Client: What is the target, and where is its site?

Consultant: It is a bacterial protein with an HNH endonuclease signature motif, possibly just one domain of it. The site spans helices, strands and loops rich in lysine and arginine.

Client: Here is the target: MFGLGRHKSYITKEGYKQKYKPKSPEAREDGYVAVHRDVASRKIGRPLRANEVVHHRDGNKLNNRPSNLQVMTRKQHWRVHHPKNI

And the starting binder, a nanobody: EVQLVESGGGLVQPGGSLRLSCAASGFDDFWDGNIGWVRRAPGKGEELVARLFPFNGRTSYADSVKGRFTISADISKNTAYLQMNSLRVEDTAVYYCARINIDFQTDDEGIDYWGQGTLVTVSS

Folding the sequences together gives this model.
Amino acid sequence: MFGLGRHKSYITKEGYKQKYKPKSPEAREDGYVAVHRDVASRKIGRPLRANEVVHHRDGNKLNNRPSNLQVMTRKQHWRVHHPKNI
Amino acid sequence: EVQLVESGGGLVQPGGSLRLSCAASGFDDFWDGNIGWVRRAPGKGEELVARLFPFNGRTSYADSVKGRFTISADISKNTAYLQMNSLRVEDTAVYYCARINIDFQTDDEGIDYWGQGTLVTVSS
Repeated sequence: MFGLGRHKSYITKEGYKQKYKPKSPEAREDGYVAVHRDVASRKIGRPLRANEVVHHRDGNKLNNRPSNLQVMTRKQHWRVHHPKNI
Repeated sequence: EVQLVESGGGLVQPGGSLRLSCAASGFDDFWDGNIGWVRRAPGKGEELVARLFPFNGRTSYADSVKGRFTISADISKNTAYLQMNSLRVEDTAVYYCARINIDFQTDDEGIDYWGQGTLVTVSS
């Protein structure tokens, strides 16, 4: 049934929950936003910068509680996932 | 066990001040929602007088208390506060601390935990 006025949430292949929120400062052109990016921008009180990503502290991409989300640069985020053992 | 415990209520004269406290215990996620203060006066409905999102400090207030009441939190003490200044007789009510859950997928909000309430009486 088309035209119910609902925009369904979905999960990307990479495991990130998406929701329709065109008023979010993090929204894409289609009006969808990654939930973790929307929550993180609300947590820090500003839009994310171009070089910022959102890290899930517990590794669960569906846990979008503010306490589980950390804004960091792409370089910082890469180091979290690729730590040097020394 | 999850608990919200209010304190600091009492009898005060008009123009006076009180500070209410709300100690939270037993939560995994207390600070992941909004914190609110709700009051109920005799013969009136419930009124959300103050609201705080602890992570960024954003607040909102009912028009009836704006400029007189201040909500705050001390995350290290797991405690929220309501500073009430320039109190009026019409501020007489039972004040409840409330945790306001946020469903971040739908953005729906709702109170999921209440305290027992603390009585504030403003009288000459």

Consultant: Numbering runs sequentially along each chain, without an antibody scheme. All structures and binding changes here are computed predictions, unconfirmed by measurement.

Client: The first round swaps Phe55Tyr and Asn56Ser in the binder's CDR2. Phe55 rests against target Lys43, Pro66 and Ser67, and Asn56 hydrogen-bonds to target Arg42's backbone. How does this alter recognition?

Consultant: Predicted recognition worsens sharply. No reliable pose emerges, so contacts cannot explain why. The start remains the working design.

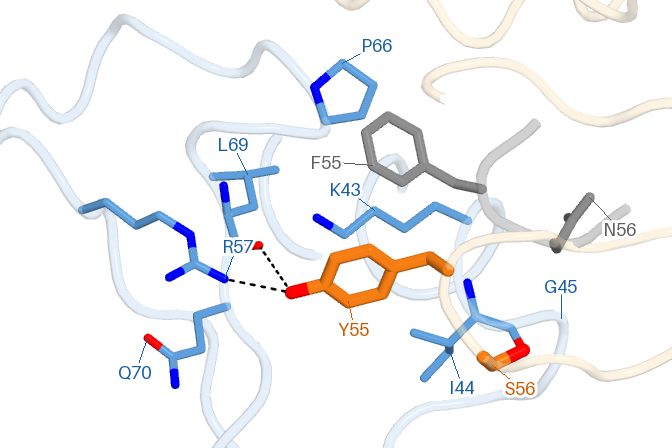
Phe55Tyr and Asn56Ser near target Lys43 and Pro66, with old side chains gray, new ones orange and target residues blue. The close-ups each come from a single predicted structure, whose polar contacts are dashed; the discussion ignores those that don't recur across predictions.

Client: Binder Asn34 has no steady target contact, while Gln105 in CDR3 leans on target Lys17. Do Asn34Gly and Gln105Asp confer improved recognition?

Consultant: Yes, predicted recognition improves greatly, and both enter the working design. Asp105 keeps the packing and adds a salt bridge to Lys17, the likely reason, though the swaps aren't separated. Gly34 makes no steady contact. Binder Phe55 trades target Ser67 for Arg42, and Asn56 loses its hydrogen bond.

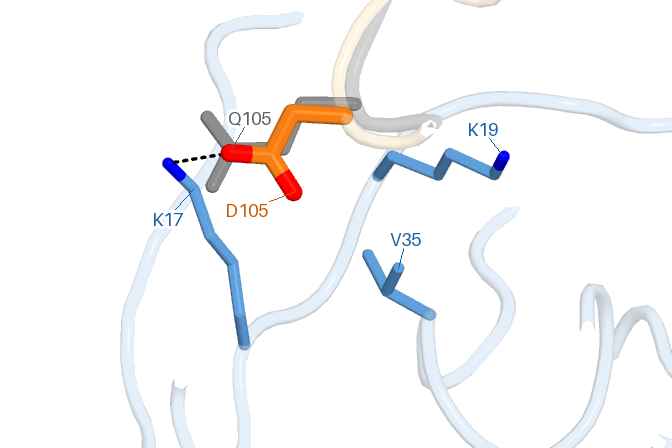
Gln105Asp with target Lys17, Lys19 and Val35.

Client: Next is Asn56Gln with Asp107Tyr. Asn56 brushes target Arg42 and Lys43, and Asp107 in CDR3 forms salt bridges with target Lys19, Lys21 and Arg42. What's the binding outcome?

Consultant: A large predicted reduction, with no dependable pose, so neither is kept. A neutral ring presumably cannot replace a carboxylate among those positive charges.

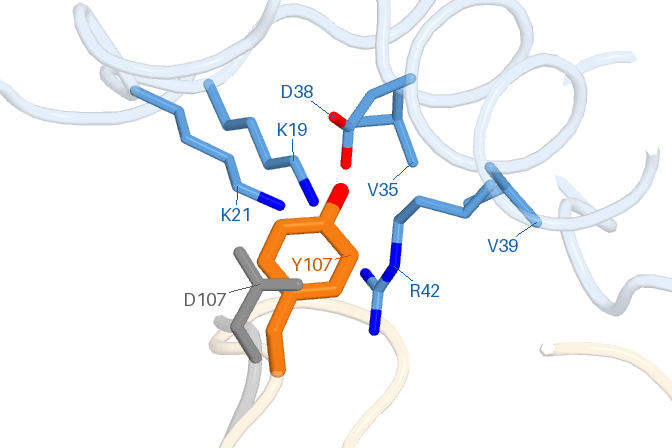
Asp107Tyr laid onto the earlier pose, with target Lys19, Lys21 and Arg42.

Client: How do Trp31Tyr and Gly33Tyr in CDR1 alter recognition? Neither old residue steadily touches the target.

Consultant: Predicted recognition improves, and both join the working design. Tyr31 settles against target Lys43, Pro66 and Ser67, while Tyr33 only grazes Arg65. The new ring packing probably outweighs binder Asp29 losing its packing and salt bridge with Arg65.

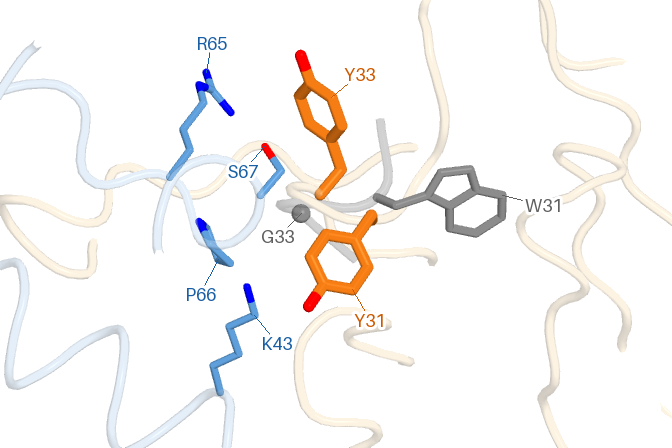
Trp31Tyr and Gly33Tyr with target Lys43, Arg65, Pro66 and Ser67.

Client: Next are Tyr31Ser and Phe104Tyr. Tyr31 covers target Lys43, Pro66 and Ser67. Phe104 in CDR3 sits against target Val39 and Pro66, its backbone hydrogen-bonded to Lys19. Does recognition improve?

Consultant: No, predicted recognition worsens, and both are dropped. Ser31 merely skims Ser67. Tyr104 keeps its contacts and adds target Arg65, while binder Asp29 gains Ser67 and Asp32 loses Pro66. Losing the ring at 31 seems the likelier cost.

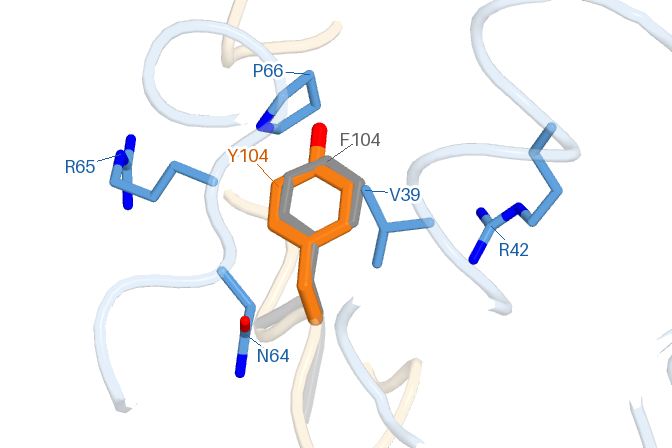
Phe104Tyr with target Val39, Arg65 and Pro66.

Client: What's the binding outcome of Tyr33Asp and Asp107Lys? Tyr33 grazes target Arg65, and Asp107 pairs with target Lys19, Lys21 and Arg42.

Consultant: A steep predicted reduction, without a trustworthy pose. Lys107 would put positive charge into a positive cluster, so repulsion is plausible. The working design stands.

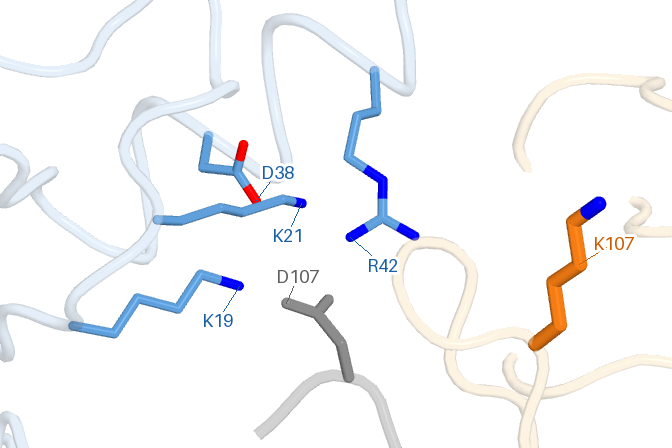
Asp107Lys laid onto the earlier pose, with target Lys19, Lys21, Asp38 and Arg42.

Client: Binder Asp32 lies against target Arg65, Pro66 and Ser67, hydrogen-bonding to Ser67's backbone and side chain. Asn56 brushes target Arg42 and Lys43. How do Asp32Arg and Asn56Gly alter recognition?

Consultant: It is predicted to worsen greatly, so neither stays. The pose is uncertain, but a long, positive arginine probably disrupts those hydrogen bonds and repels Arg65.

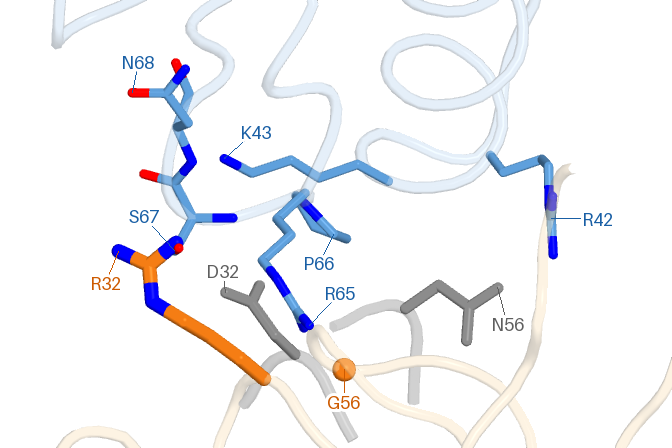
Asp32Arg and Asn56Gly laid onto the earlier pose, with target Arg42, Arg65 and Ser67.

Client: Do Asp105Gln and Asp107Tyr confer improved recognition? Asp105 bridges to target Lys17, and Asp107 to target Lys19, Lys21 and Arg42.

Consultant: No, modelled recognition is far worse, with no settled pose, and both are discarded. The swaps remove CDR3 charges that probably hold it against this basic surface.

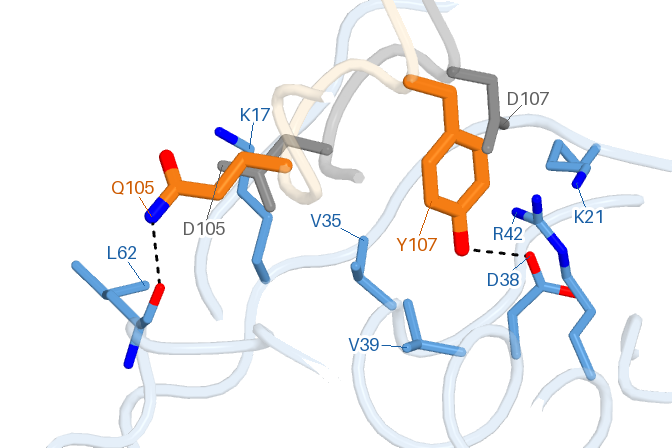
Asp105Gln and Asp107Tyr with target Lys17, Lys21 and Arg42.

Client: What's the binding outcome of Tyr31Asp and Phe55Ile? Both old rings contact target Lys43 and Pro66, with Tyr31 also on Ser67 and Phe55 on Arg42.

Consultant: A large predicted reduction, so the rings stay. Asp31 hardly reaches Pro66, and Ile55 holds Lys43 and Pro66 but loses Arg42. Binder Asp29 gains Ser67 while Asp32 loses Pro66. Broad rings probably cover proline and the basic residues' hydrocarbon stems better.

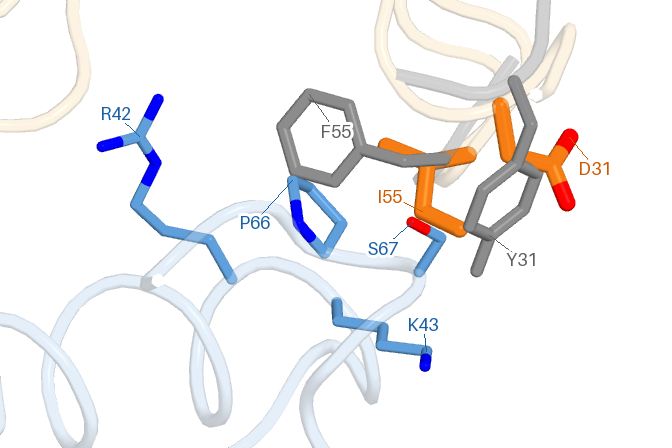
Tyr31Asp and Phe55Ile with target Arg42, Lys43, Pro66 and Ser67.

Client: How do Asp32Glu and Phe55Gly alter recognition? Asp32 hydrogen-bonds to target Ser67, and Phe55 covers target Arg42, Lys43 and Pro66.

Consultant: Computed recognition falls steeply, with no reliable pose, and neither is adopted. Glycine removes the packing surface, and glutamate may overshoot Ser67. Either could be responsible.

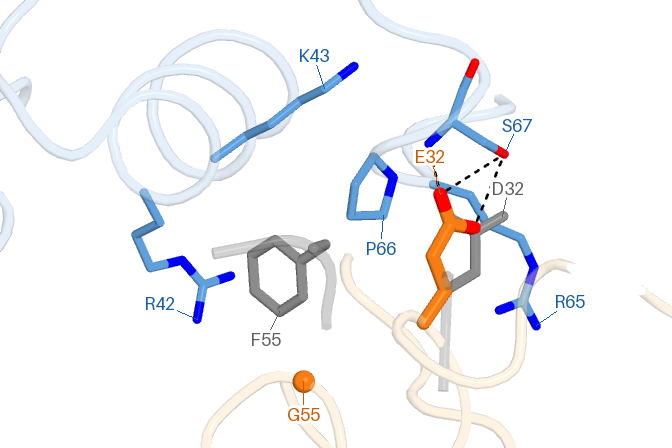
Asp32Glu and Phe55Gly with target Arg42, Lys43, Pro66 and Ser67.

Client: Does Asp32Glu with Asp105Pro improve recognition? The old aspartates engage target Ser67 and Lys17, respectively.

Consultant: No, it is predicted to be far worse, and the working design holds. There is no dependable pose. Proline forfeits the salt bridge and may distort CDR3, so glutamate's share remains unclear.

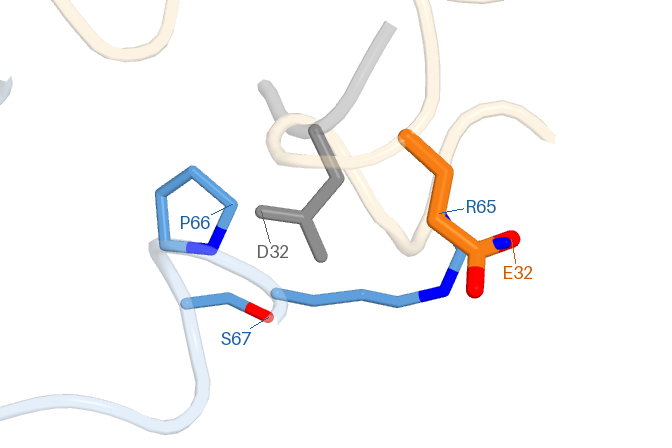
Asp32Glu laid onto the earlier pose, with target Arg65, Pro66 and Ser67.

Client: What's the binding outcome of Tyr31Glu and Phe104Val? Tyr31 rests on target Lys43, Pro66 and Ser67, and Phe104 on target Val39 and Pro66.

Consultant: A large predicted reduction, so both are dropped. Glu31 forms a salt bridge with Lys43. Val104 keeps Val39 and the backbone bond to target Lys19, but trades Pro66 for Asn64. Binder Asp28 bridges to target Arg65, Asp29 gains Ser67, and Asp32 loses Pro66. New charge pairs apparently cannot repay the lost aromatic packing.

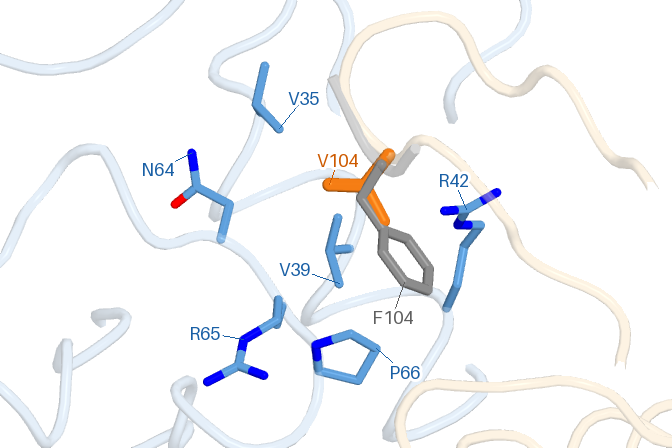
Phe104Val with target Val39, Asn64 and Pro66.

Client: How do Asp32Phe and Phe104Tyr alter recognition? Asp32 bonds to target Ser67, and Phe104 meets target Val39 and Pro66.

Consultant: Predicted recognition worsens greatly, the pose is unresolved, and neither stays. Tyr104 allows a pose in the fifth round, so suspicion falls on Phe32, whose side chain cannot make aspartate's hydrogen bonds.

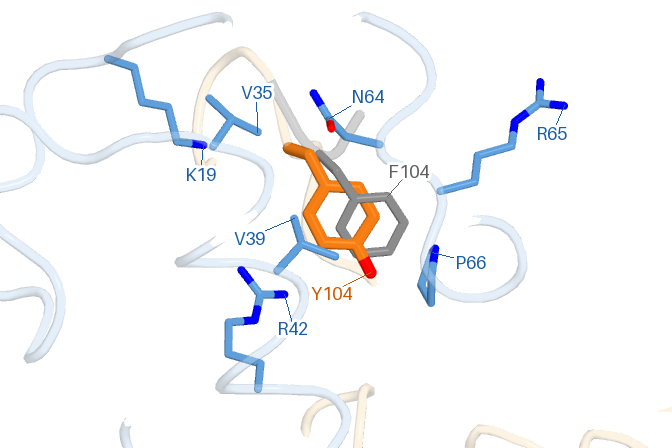
Phe104Tyr with target Lys19, Val39 and Pro66.

Client: Do Tyr31Val and Asp107Arg confer improved recognition? Tyr31 covers target Lys43, Pro66 and Ser67, and Asp107 pairs with the target's basic cluster.

Consultant: No, expected recognition is far worse, without a credible pose, and both are set aside. Charge reversal likely causes repulsion, and valine offers less packing surface.

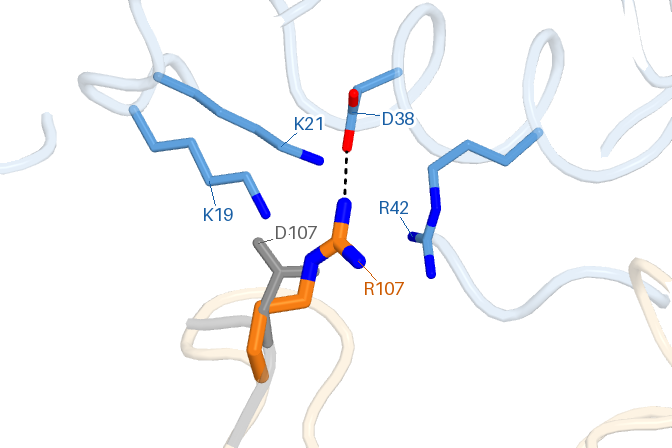
Asp107Arg with target Lys19, Lys21, Asp38 and Arg42.

Client: What's the binding outcome of Asp32Thr and Asn56Gln? Asp32 bonds to target Ser67, and Asn56 skims target Arg42 and Lys43.

Consultant: A large predicted reduction with no firm pose, so neither is kept. Neutral, branched threonine may fail to reproduce aspartate's bonding, though Gln56 could contribute.

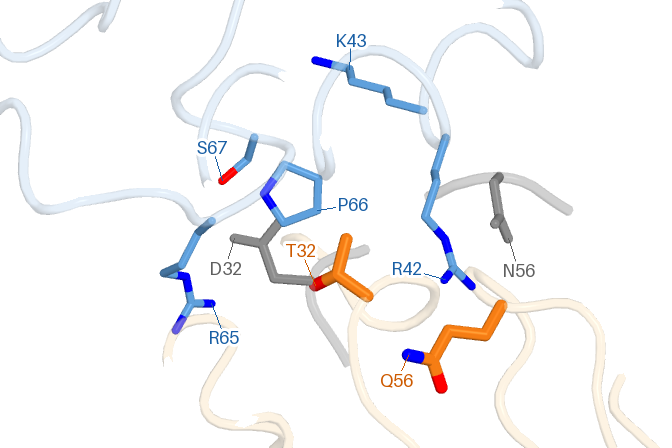
Asp32Thr and Asn56Gln with target Arg42, Lys43 and Ser67.

Client: How do Asn56Trp and Phe104Asn alter recognition? Asn56 lightly touches target Arg42 and Lys43, and Phe104 lies on target Val39 and Pro66.

Consultant: Modelled recognition worsens sharply, with no reliable pose, and both are dropped. Polar asparagine probably suits that nonpolar patch poorly, and tryptophan may crowd the interface.

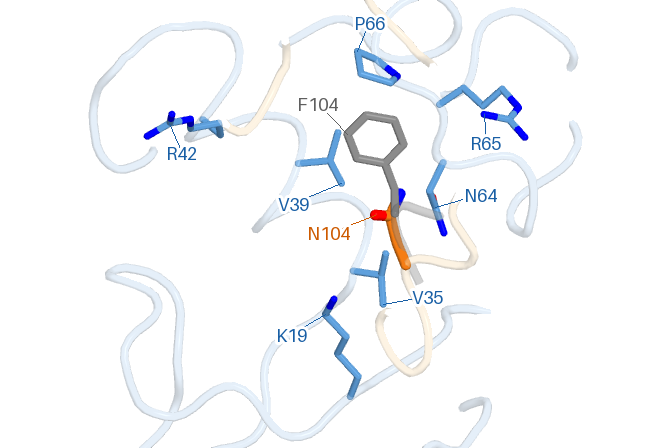
Phe104Asn with target Val39, Arg42 and Pro66.

Client: Which design is best overall?

Consultant: The one carrying Trp31Tyr, Gly33Tyr, Asn34Gly and Gln105Asp. It is predicted to bind far better than the start, with moderate confidence in its interface: EVQLVESGGGLVQPGGSLRLSCAASGFDDFYDYGIGWVRRAPGKGEELVARLFPFNGRTSYADSVKGRFTISADISKNTAYLQMNSLRVEDTAVYYCARINIDFDTDDEGIDYWGQGTLVTVSS

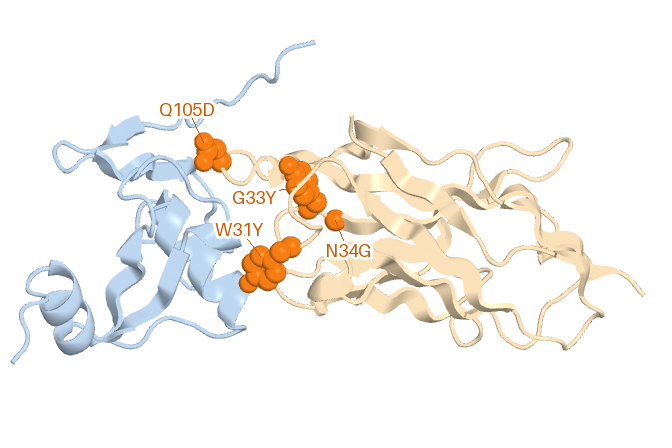
The final complex, target pale blue and binder pale orange, with side chains that differ from the start as orange spheres.

Client: What does this target want from a binder?

Consultant: The predictions favor acids facing its basic residues: binder Asp105 at target Lys17, and Asp107 at target Lys19, Lys21 and Arg42, despite target Asp38 nearby. They favor a short aspartate at binder position 32 for hydrogen bonding to target Ser67. They also favor aromatic rings, binder Tyr31, Phe55 and Phe104, around target Pro66, with Phe104's backbone bonded to target Lys19.

They disfavor neutralising or reversing those acids, lengthening Asp32, or exchanging the rings for small or charged side chains. Every round pairs its swaps, so each single-position preference is an inference.